A three-helix minibinder against an SGNH hydrolase-type esterase domain

The site on this target poses a mixed chemical problem. Its helices present a greasy strip of leucine, methionine, valine and phenylalanine, but arginines sit within and beside that strip, and nearby loops offer exposed backbone polar groups. A binder has to cover the greasy part, answer the positive charge, and satisfy some of the loop backbone, all from one small surface. The target is the SGNH hydrolase-type esterase domain-containing protein from Bradyrhizobium, and the binder is an 80-residue bundle of three helices. All structures here are computer models, and each effect comes from comparing how well the modelled interfaces rate; nothing is measured, and real binding is unknown.

Target sequence: MAFGASFSELQRMRARFGEVTRHQFQDHQDVRKTIIRSSLDGLDRPIVVLGDSLIEMADFPKALCGKPVVSGGIGGATTSDFLRVGPEILASSKPAAVVVALGANDGNDPLQKQRTSDLLREIGKLSPVVITMSTKREEFNRSDLGKDGVHLTRSASAAFVSRITAPVERGLGGCD
Starting binder sequence: SMFGMALLSLLTNFLEEIFDEVETGSVSNKRIIRRLRRGIRMAERQLRENGYRMTKQQQRTLRGLIQISKDLLAMVEARA

Modelled complex:
């Protein structure tokens, strides 16, 4: 007998883990994609912020540099998810700038750097300005988390959101 | 709810890391046990105090993740 019972049990636990999470995240991504595409419909030269739950939960100004700002946050989304869904979201839009704020859900994947590079290249075909930011946990202190220990405080979220302003303005060549 | 999605994303990433650590043996069992106990306590507190901010499906998912975490803890404790 070449196998340990604990290896088989660990595989079974992984399968349960995948099943418990599969429908919740995939259904949410489909709904968010539809909402974000609808928000972009008819907008002229928007600034689009693609990202995970930190972006989905954040409050953005309605405009920046006279251009509408659209939150494209999708809770639970990885860089790999946005390689698929990012181009779909932007397909009929002509953004002035796109911010890509990901990393929190990518784990320790050794291919993340390459997937990020691929994503930025694909978004660059659709937007003249592309800004990237990390949402990985090491970007935040314990004081940035609220009483629930999960979410950014309002001030930390506002500070994180404000980090897009200068890079976007620089990418646009200043606000007119 | 957005609160529920953020919490579930955090716990999913946490458990993915723990599964990888157990599978590879890259982290001591003592450290894994400590992290699992802390994670379970946090998740149970969130369900108790903030479960009302979650949909029924999100609550069901959270309870599933808690149970998987407890089962994994028991397995790692048995290896110690």
């Amino acid at each position: 007998m070449a196998f340990g019972a604990s290896f088989s049990e660990l595989q079974r636990m992984r399968a349960r883990f995948g099943e418990v999470t599969r429908h919740q995240f995939q259904d949410h991504q489909d709904v968010r994609k539809t909402i974000i595409r609808s928000s972009l419909d008819g907008l002229d030269r928007p600034i689009v912020v693609l990202g995970d739950s930190l972006i989905e939960m954040a409050d953005f100004p309605k405009a920046l540099c006279g251009k509408p700002v659209v939150s494209g946050g999708i809770g639970g989304a990885t860089t790999s998810d946005f390689l698929r869904v990012g181009p779909e979201i932007l397909a009929s839009s002509k953004p002035a700038a796109v911010v890509v704020a990901l990393g929190a859900n990518d784990g320790n994947d050794p291919l993340q750097k390459q997937r990020t590079s691929d994503l930025l290249r694909e978004i660059g075909k659709l937007s003249p300005v592309v800004i990237t930011m990390s949402t990985k946990r090491e970007e935040f202190n314990r004081s940035d988390l609220g009483k629930d220990g999960v979410h950014l405080t309002r001030s930390a979220s506002a500070a994180f959101v404000s980090r897009i302003t200068a890079p976007v303005e620089r990418g646009l060549g200043g606000c007119d | 709810s957005m609160f529920g999605m953020a919490l579930l994303s955090l716990l999913t990433n946490f458990l993915e890391e723990i599964f990888d650590e157990v599978e590879t043996g890259s982290v001591s069992n003592k450290r894994i046990i400590r992290r699992l106990r802390r994670g379970i306590r946090m998740a149970e507190r969130q369900l108790r105090e903030n479960g009302y901010r979650m949909t029924k499906q999100q609550q069901r998912t959270l309870r599933g993740l808690i149970q998987i975490s407890k089962d994994l803890l028991a397995m790692v404790e048995a290896r110690a």

On the target, the strip includes Leu10, Met13, Phe17, Val20 and Phe25, with Arg14 and Arg16 among them. The loops contribute Gly76, Asn105, Asp148, Val150 and His151. The binder's helix 1 crosses much of this surface. Helix 3 runs along the target's Met13, Phe17 and Val20, and helix 2 touches the edge near Asp148. The starting binder is the first reference. A changed design that ranks better becomes the new reference; otherwise the reference stays.

Trial 1. The substitution is Phe3 to Met, near the start of binder helix 1. In the reference, Phe3 packs against the target's Asp148 and His151, at the loop edge of the site. The change ranks worse, so the starting binder remains the reference. Met3 keeps His151 but loses Asp148. A likely reason is that the flexible methionine covers less of this edge than the flat aromatic ring.

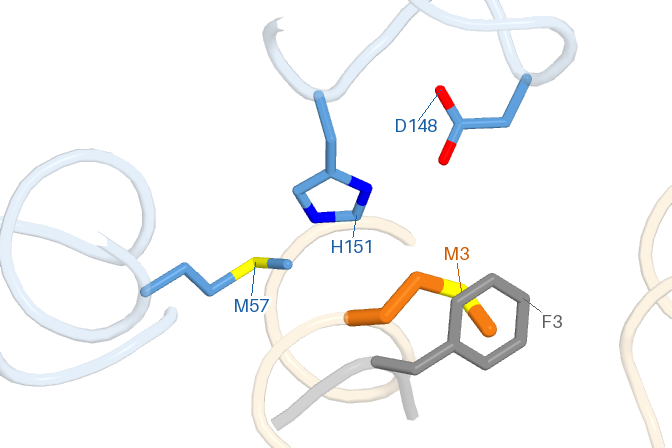
Close-up of Phe3 to Met, with the old side chain gray, the new one orange, and the target's Met57, Asp148 and His151 blue. These views use one predicted model apiece and draw its polar contacts as dashes; the text follows the consensus of the predictions, so the two can differ.

Trial 2. Three substitutions in helix 1 come together: Phe3 to Met, Thr12 to Lys and Phe19 to Tyr. Phe3 touches Asp148 and His151, Thr12 packs on the target's Phe17, and Phe19 lies over Leu10, Met13, Arg14 and Phe17. The set is predicted to bind more tightly than the reference, and all three substitutions are carried forward. Met3 again keeps only His151. Lys12 reaches Phe17, Thr21 and Phe25, while Tyr19 holds all four of its neighbors and adds a hydrogen bond to the backbone of Met13. Elsewhere, binder Asn13 gains a hydrogen bond to Asn105, and Leu65 touches Thr21 as Thr61 leaves Val20. Since Phe3 to Met alone ranks worse, the gain probably comes from position 12, position 19 or both, but this trial cannot divide it.

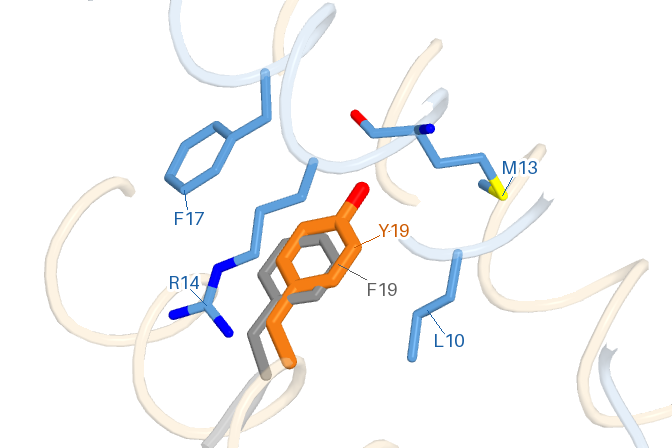
Close-up of Phe19 to Tyr, with the target's Leu10, Met13, Arg14 and Phe17.

Trial 3. The substitution is Lys12 to Arg, in the middle of helix 1. Lys12 packs on the target's Phe17, Thr21 and Phe25. The change is expected to enhance affinity, and Arg12 enters the reference. Arg12 stays on Phe17 and Phe25, gives up Thr21, and gains Gly76, both by packing and by a hydrogen bond to its backbone. Ala6 loses its contact with His151. The positive charge is the same before and after, so the added hydrogen bond is the likelier source of the gain.

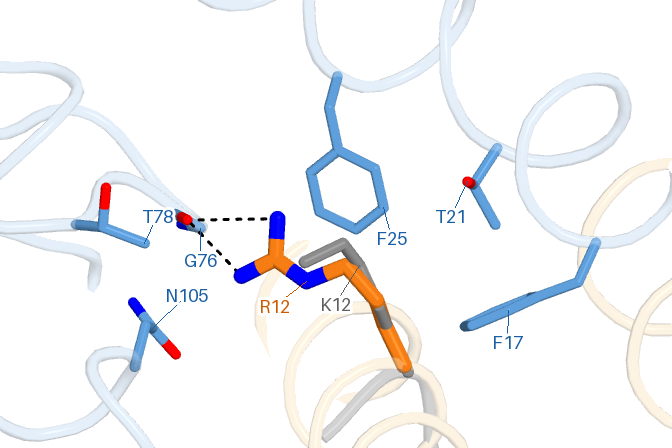
Close-up of Lys12 to Arg, with the target's Phe17, Thr21, Phe25, Gly76, Thr78 and Asn105.

Trial 4. The substitution is Glu16 to Asp, one helical turn after Arg12. Glu16 forms a salt bridge with the target's Arg14 and packs on Phe17. The result is level with the reference, which keeps Glu16. Asp16 retains both contacts, and its own backbone now hydrogen-bonds to Arg14; Asn13 also gains a hydrogen bond to the backbone of Ala104. Both side chains carry a negative charge, which probably explains why the exchange matters so little.

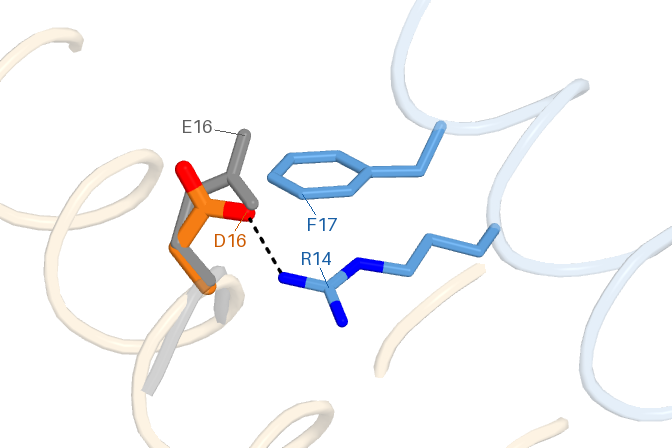
Close-up of Glu16 to Asp, with the target's Arg14 and Phe17.

Trial 5. Two substitutions are made on different helices: Met5 to Leu in helix 1 and Leu72 to Tyr in helix 3. Met5 packs on the target's Gln24, Phe25 and His28, and Leu72 packs on Met13. The pair ranks far worse, and the reference is unchanged. Neither new side chain is placed with confidence in the model, so the contacts do not explain the loss, and it cannot be assigned to one position or the other.

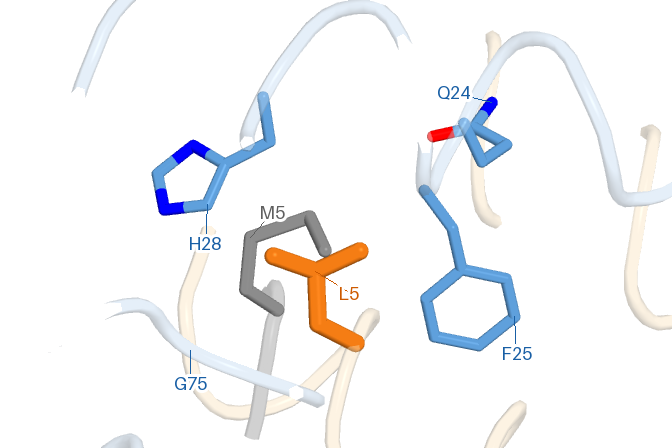
Close-up of Met5 to Leu, with the target's Gln24, Phe25, His28 and Gly75.

Trial 6. The substitution is Val22 to Phe, toward the end of helix 1. Val22 packs on the target's Leu10. The larger side chain is expected to reduce affinity, and Val22 stays. Phe22 still touches Leu10 and nothing new. The contacts give no clear reason; they show only that the added bulk earns no further partner.

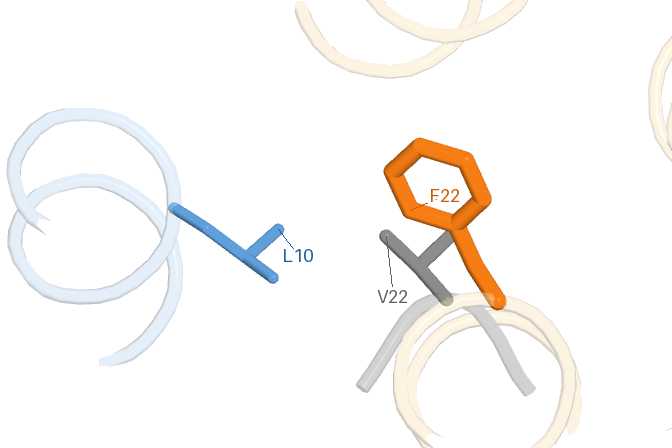
Close-up of Val22 to Phe, with the target's Leu10.

Trial 7. Three acidic residues are replaced: Glu16 to Lys, Glu23 to Met and Asp71 to Lys. Glu16 bridges to the target's Arg14 and packs on Phe17, Glu23 bridges to Arg14 and packs on Leu10, and Asp71 forms a salt bridge with Arg16. The set is predicted to bind far more weakly, and the reference keeps its three acids. Lys16 retains only Phe17, Met23 packs on Phe7 and Leu10, and Lys71 has no more than a slight contact with Met13. Met75 picks up Ala5. All three salt bridges are gone, and two of the new side chains bring positive charge close to the target's arginines, a likely cause of the large loss. The share of each substitution stays unknown.

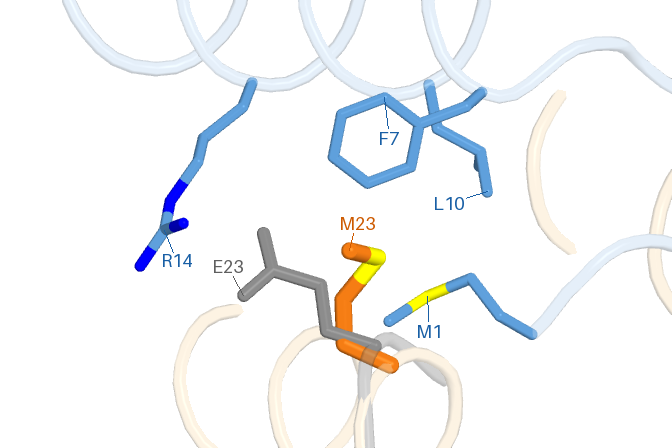
Close-up of Glu23 to Met, with the target's Met1, Phe7, Leu10 and Arg14.

Trial 8. The substitution is Met75 to Trp, near the end of helix 3. Met75 packs on the target's Glu9, Leu10 and Met13. The change ranks better, and Trp75 joins the reference. It packs on Ser6, Leu10 and Met13 and forms a hydrogen bond to Glu9, while Gln57 gains one to Asp27. Tryptophan probably suits this spot because it offers a broad aromatic surface to the greasy residues and can also hydrogen-bond to a polar neighbor.

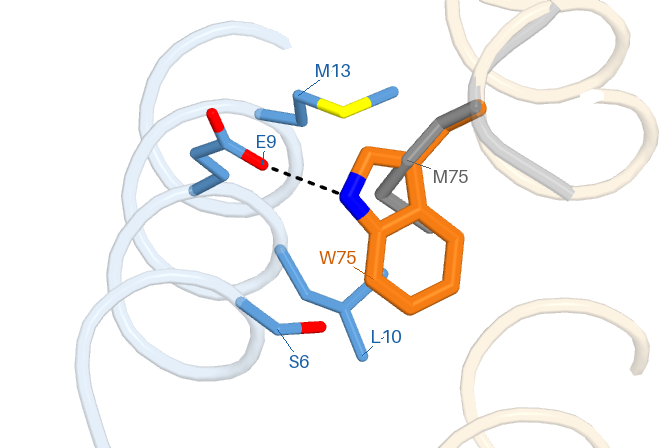
Close-up of Met75 to Trp, with the target's Ser6, Glu9, Leu10 and Met13.

Trial 9. The substitution is Arg12 to Lys, now in the presence of Trp75. Arg12 packs on the target's Phe17, Phe25 and Gly76 and hydrogen-bonds to the backbone of Gly76. The design ranks worse, and Arg12 is retained. Lys12 returns to Phe17, Thr21 and Phe25 without the Gly76 hydrogen bond. This mirrors trial 3, and again suggests that the bond to the loop counts for more than positive charge alone.

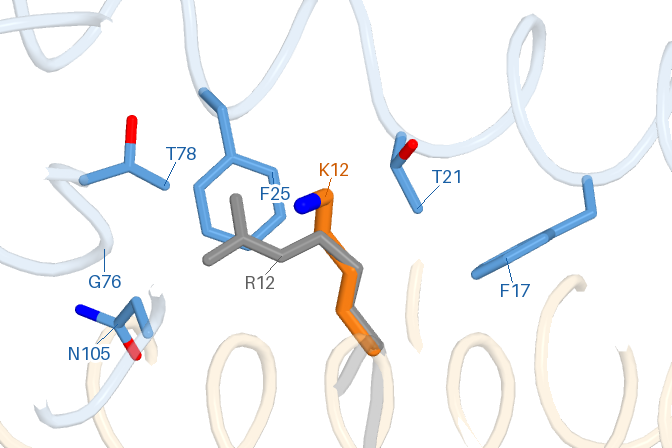
Close-up of Arg12 to Lys, with the target's Phe17, Thr21, Phe25, Gly76, Thr78 and Asn105.

Trial 10. Three substitutions are combined: Tyr19 to Val in helix 1, with Leu65 to Met and Gln67 to Trp in helix 3. Tyr19 covers the target's Leu10, Met13, Arg14 and Phe17 and hydrogen-bonds to the backbone of Met13. Leu65 packs on Phe17, Val20 and Thr21, and Gln67 has no steady partner. Together they are predicted to bind more weakly, and none is kept. Val19 holds only Arg14, Met65 only Thr21, and Trp67 brushes Arg16. Thr61 gains Thr21, but Glu16 loses its salt bridge with Arg14, Glu23 its packing there, and Gln57 its hydrogen bond to Asp27. Valine is much smaller than tyrosine and has no polar side-chain group, which may account for part of the loss, though the trial does not isolate it.

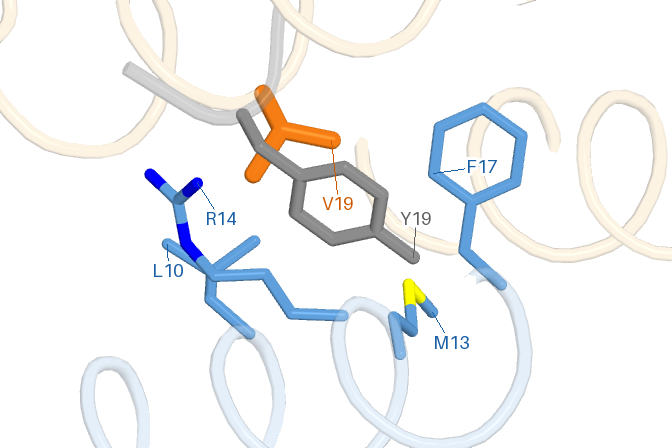
Close-up of Tyr19 to Val, with the target's Leu10, Met13, Arg14 and Phe17.

Trial 11. Two helix 1 substitutions are paired: Leu8 to Ile and Glu16 to Asp. Leu8 packs on the target's Gln24, while Glu16 bridges to Arg14 and packs on Phe17. The pair is expected to reduce affinity, so Leu8 and Glu16 remain. Yet Ile8 touches both Gln24 and Phe25, and Asp16 keeps its contacts and adds a backbone hydrogen bond to Arg14. The contacts therefore do not explain the result. Glu16 to Asp alone is neutral in trial 4, which points toward Ile8, but that test uses an earlier reference.

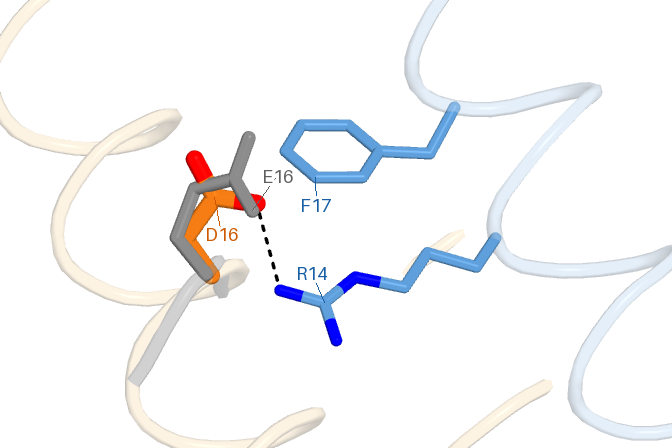
Close-up of Glu16 to Asp, made alongside Leu8 to Ile, with the target's Arg14 and Phe17.

Trial 12. Two substitutions are made away from helix 1: Met42 to Phe in helix 2 and Ile68 to Val in helix 3. Met42 has no steady contact with the target, and Ile68 packs on Arg16, Phe17 and Val20. The pair is predicted to bind more tightly, and both substitutions are carried forward. Phe42 now packs on Val150, whereas Val68 keeps only Phe17; Thr61 also gains Thr21. The new aromatic contact with Val150 is a plausible source of the gain, but the two changes are never tested apart.

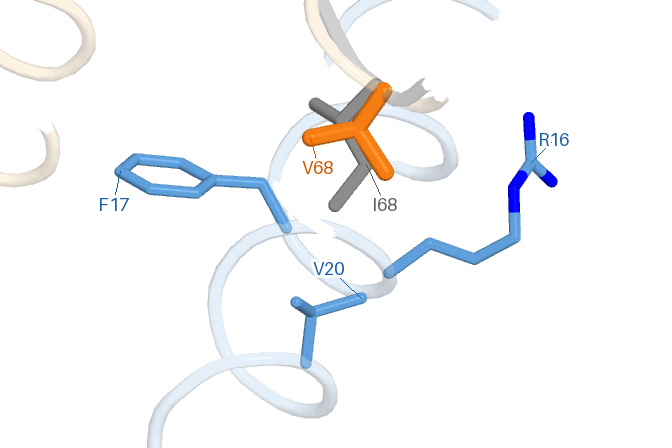
Close-up of Ile68 to Val, with the target's Arg16, Phe17 and Val20.

Trial 13. The substitutions are Tyr19 to Phe in helix 1 and Thr61 to Trp in helix 3. Tyr19 packs on the target's Leu10, Met13, Arg14 and Phe17 and hydrogen-bonds to the backbone of Met13; Thr61 packs on Thr21 and Gln24. The pair ranks worse, and the reference stands. Phe19 keeps all four packing partners but not the hydrogen bond, and Trp61 keeps only Gln24. Trp75 gains a hydrogen bond to the backbone of Ser6, while Glu16 loses its backbone hydrogen bond to Arg14, Glu23 its packing on Leu10, and Gln57 its bond to Asp27. Losing the tyrosine's polar group may contribute, but Trp61 could be equally responsible.

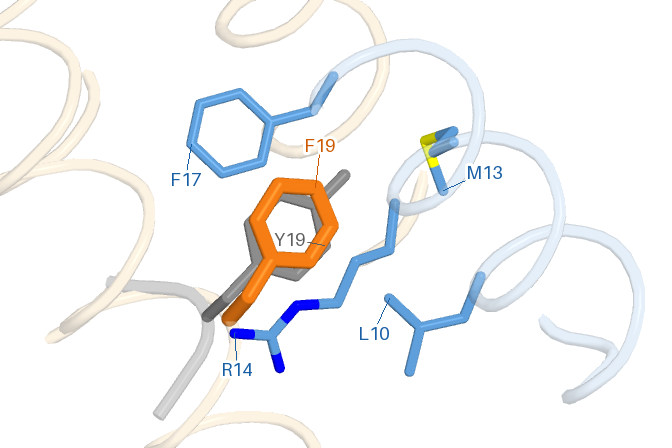
Close-up of Tyr19 to Phe, with the target's Leu10, Met13, Arg14 and Phe17.

Trial 14. The substitution is Arg12 to Ile. Arg12 packs on the target's Phe17 and Phe25 and hydrogen-bonds to the backbone of Gly76. The change is predicted to bind far more weakly, and Arg12 stays. The model does not settle on a reliable position for Ile12, so its contacts cannot be read. Still, isoleucine has neither the charge nor the hydrogen-bonding ability of arginine, which is a likely part of the large loss.

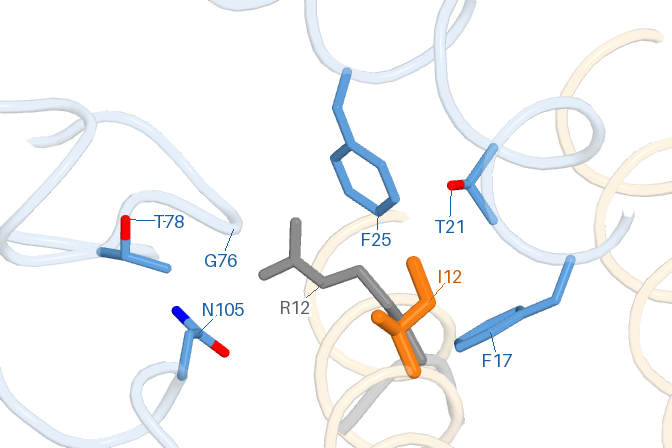
Close-up of Arg12 to Ile, with the target's Phe17, Thr21, Phe25, Gly76, Thr78 and Asn105.

Trial 15. The substitution is Met5 to Ala, early in helix 1. Met5 packs on the target's Gln24, Phe25 and His28. The design ranks far worse, and Met5 is kept. Ala5 makes only marginal contact with Gln24 and Phe25 and none with His28. Leu65 gains Val20, but Gln57 loses both its packing on Gln24 and its hydrogen bond to Asp27, and the backbone of Gln58 loses its hydrogen bond to Gln24. Alanine is probably too short to fill the space that methionine occupies.

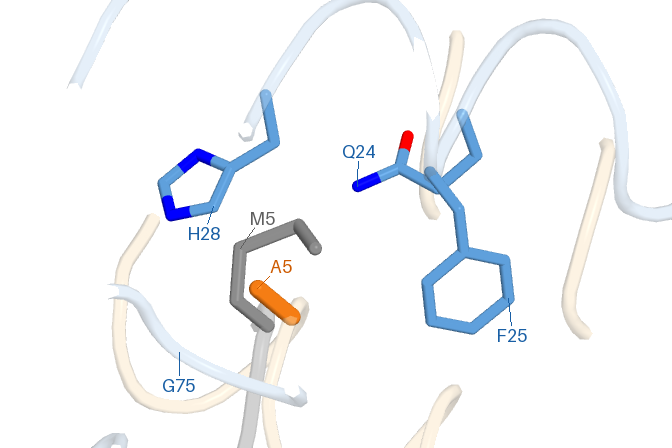
Close-up of Met5 to Ala, with the target's Gln24, Phe25, His28 and Gly75.

Trial 16. The substitutions are Arg12 to Tyr and Leu65 to Met. Arg12 packs on the target's Phe17 and Phe25 and hydrogen-bonds to the backbone of Gly76; Leu65 packs on Phe17 and Thr21. The pair is expected to reduce affinity by a large margin, and the reference is unchanged. Tyr12 packs on Phe17, Thr21 and Phe25 but makes no hydrogen bond to Gly76, and Met65 keeps only Thr21. Ala6 gains His151 and Phe42 gains Asp148, while Glu16 and Gln58 lose backbone hydrogen bonds and Gln57 loses Asp27. Aromatic packing at position 12 apparently does not make up for the missing loop contact, though Met65 may share the blame.

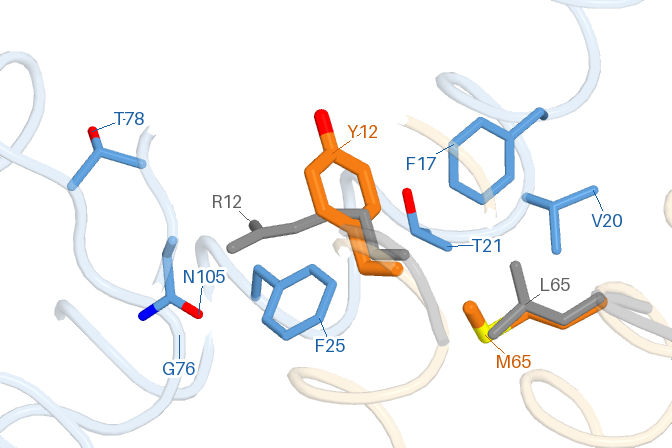
Close-up of Arg12 to Tyr and Leu65 to Met, with the target's Phe17, Val20, Thr21, Phe25, Gly76, Thr78 and Asn105.

Trial 17. The substitution is Glu17 to Arg, in helix 1. Glu17 has no steady contact with the target. The change makes no real difference to the predicted ranking, and Glu17 remains. Arg17 finds no steady partner either, although Arg79 gains a salt bridge with the target's Glu9. Reversing the charge probably matters little here because the side chain does not engage the target.

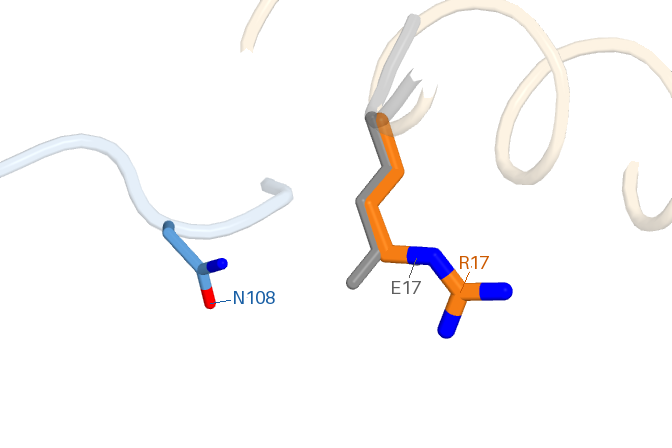
Close-up of Glu17 to Arg, with the target's Asn108.

The overall best is the design that becomes the reference in trial 12. It differs from the starting binder by Met3, Lys12 refined to Arg12, Tyr19, Phe42, Val68 and Trp75, and it ranks far better in the predictions.

Final binder sequence: SMMGMALLSLLRNFLEEIYDEVETGSVSNKRIIRRLRRGIRFAERQLRENGYRMTKQQQRTLRGLIQVSKDLLAWVEARA

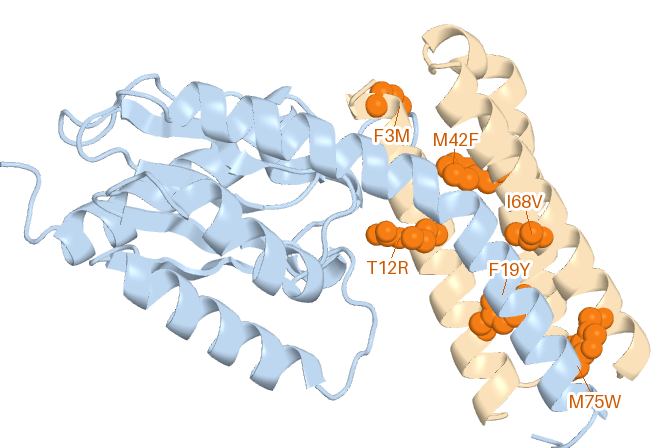
The whole final complex, with the target pale blue, the binder pale orange, and the side chains that differ from the start shown as orange spheres.

What this target wants from a binder, as far as the predictions go, is a greasy helical face with polar groups at chosen points. Position 12 gives the clearest lesson. The predictions favor arginine, which packs by Phe17 and Phe25 and hydrogen-bonds to the backbone of Gly76. Lysine ranks below it in both direct comparisons, isoleucine falls far behind, and tyrosine does too, though alongside Met65.

Position 5 favors methionine against Gln24, Phe25 and His28. Alanine alone is far worse; leucine also fares badly, but only in company with Tyr72. Position 75 favors tryptophan over methionine, beside Leu10, Met13 and Glu9. Position 19 seems to want tyrosine, which combines aromatic packing with a hydrogen bond to the backbone of Met13, but every test there includes other changes.

Near Arg14, acids are the sensible choice at positions 16 and 23. Aspartate can stand in for glutamate at 16 at no predicted cost, while replacing the acids at 16, 23 and 71 together is heavily penalized. Asp20 also bridges to Arg14, but it is never varied.

Other positions call for more caution. Phenylalanine at 42, facing Val150, is favored only as a pair with Val68. Valine at 22 is preferred to phenylalanine, and leucine at 65 looks safer than methionine, which appears only in losing combinations. Met3 ranks below Phe3 when tested alone in the starting binder, so restoring phenylalanine there is an open question. The main things to avoid are positive charge in place of the acids facing the arginines, a short side chain at position 5, and the loss of the Gly76 hydrogen bond at position 12.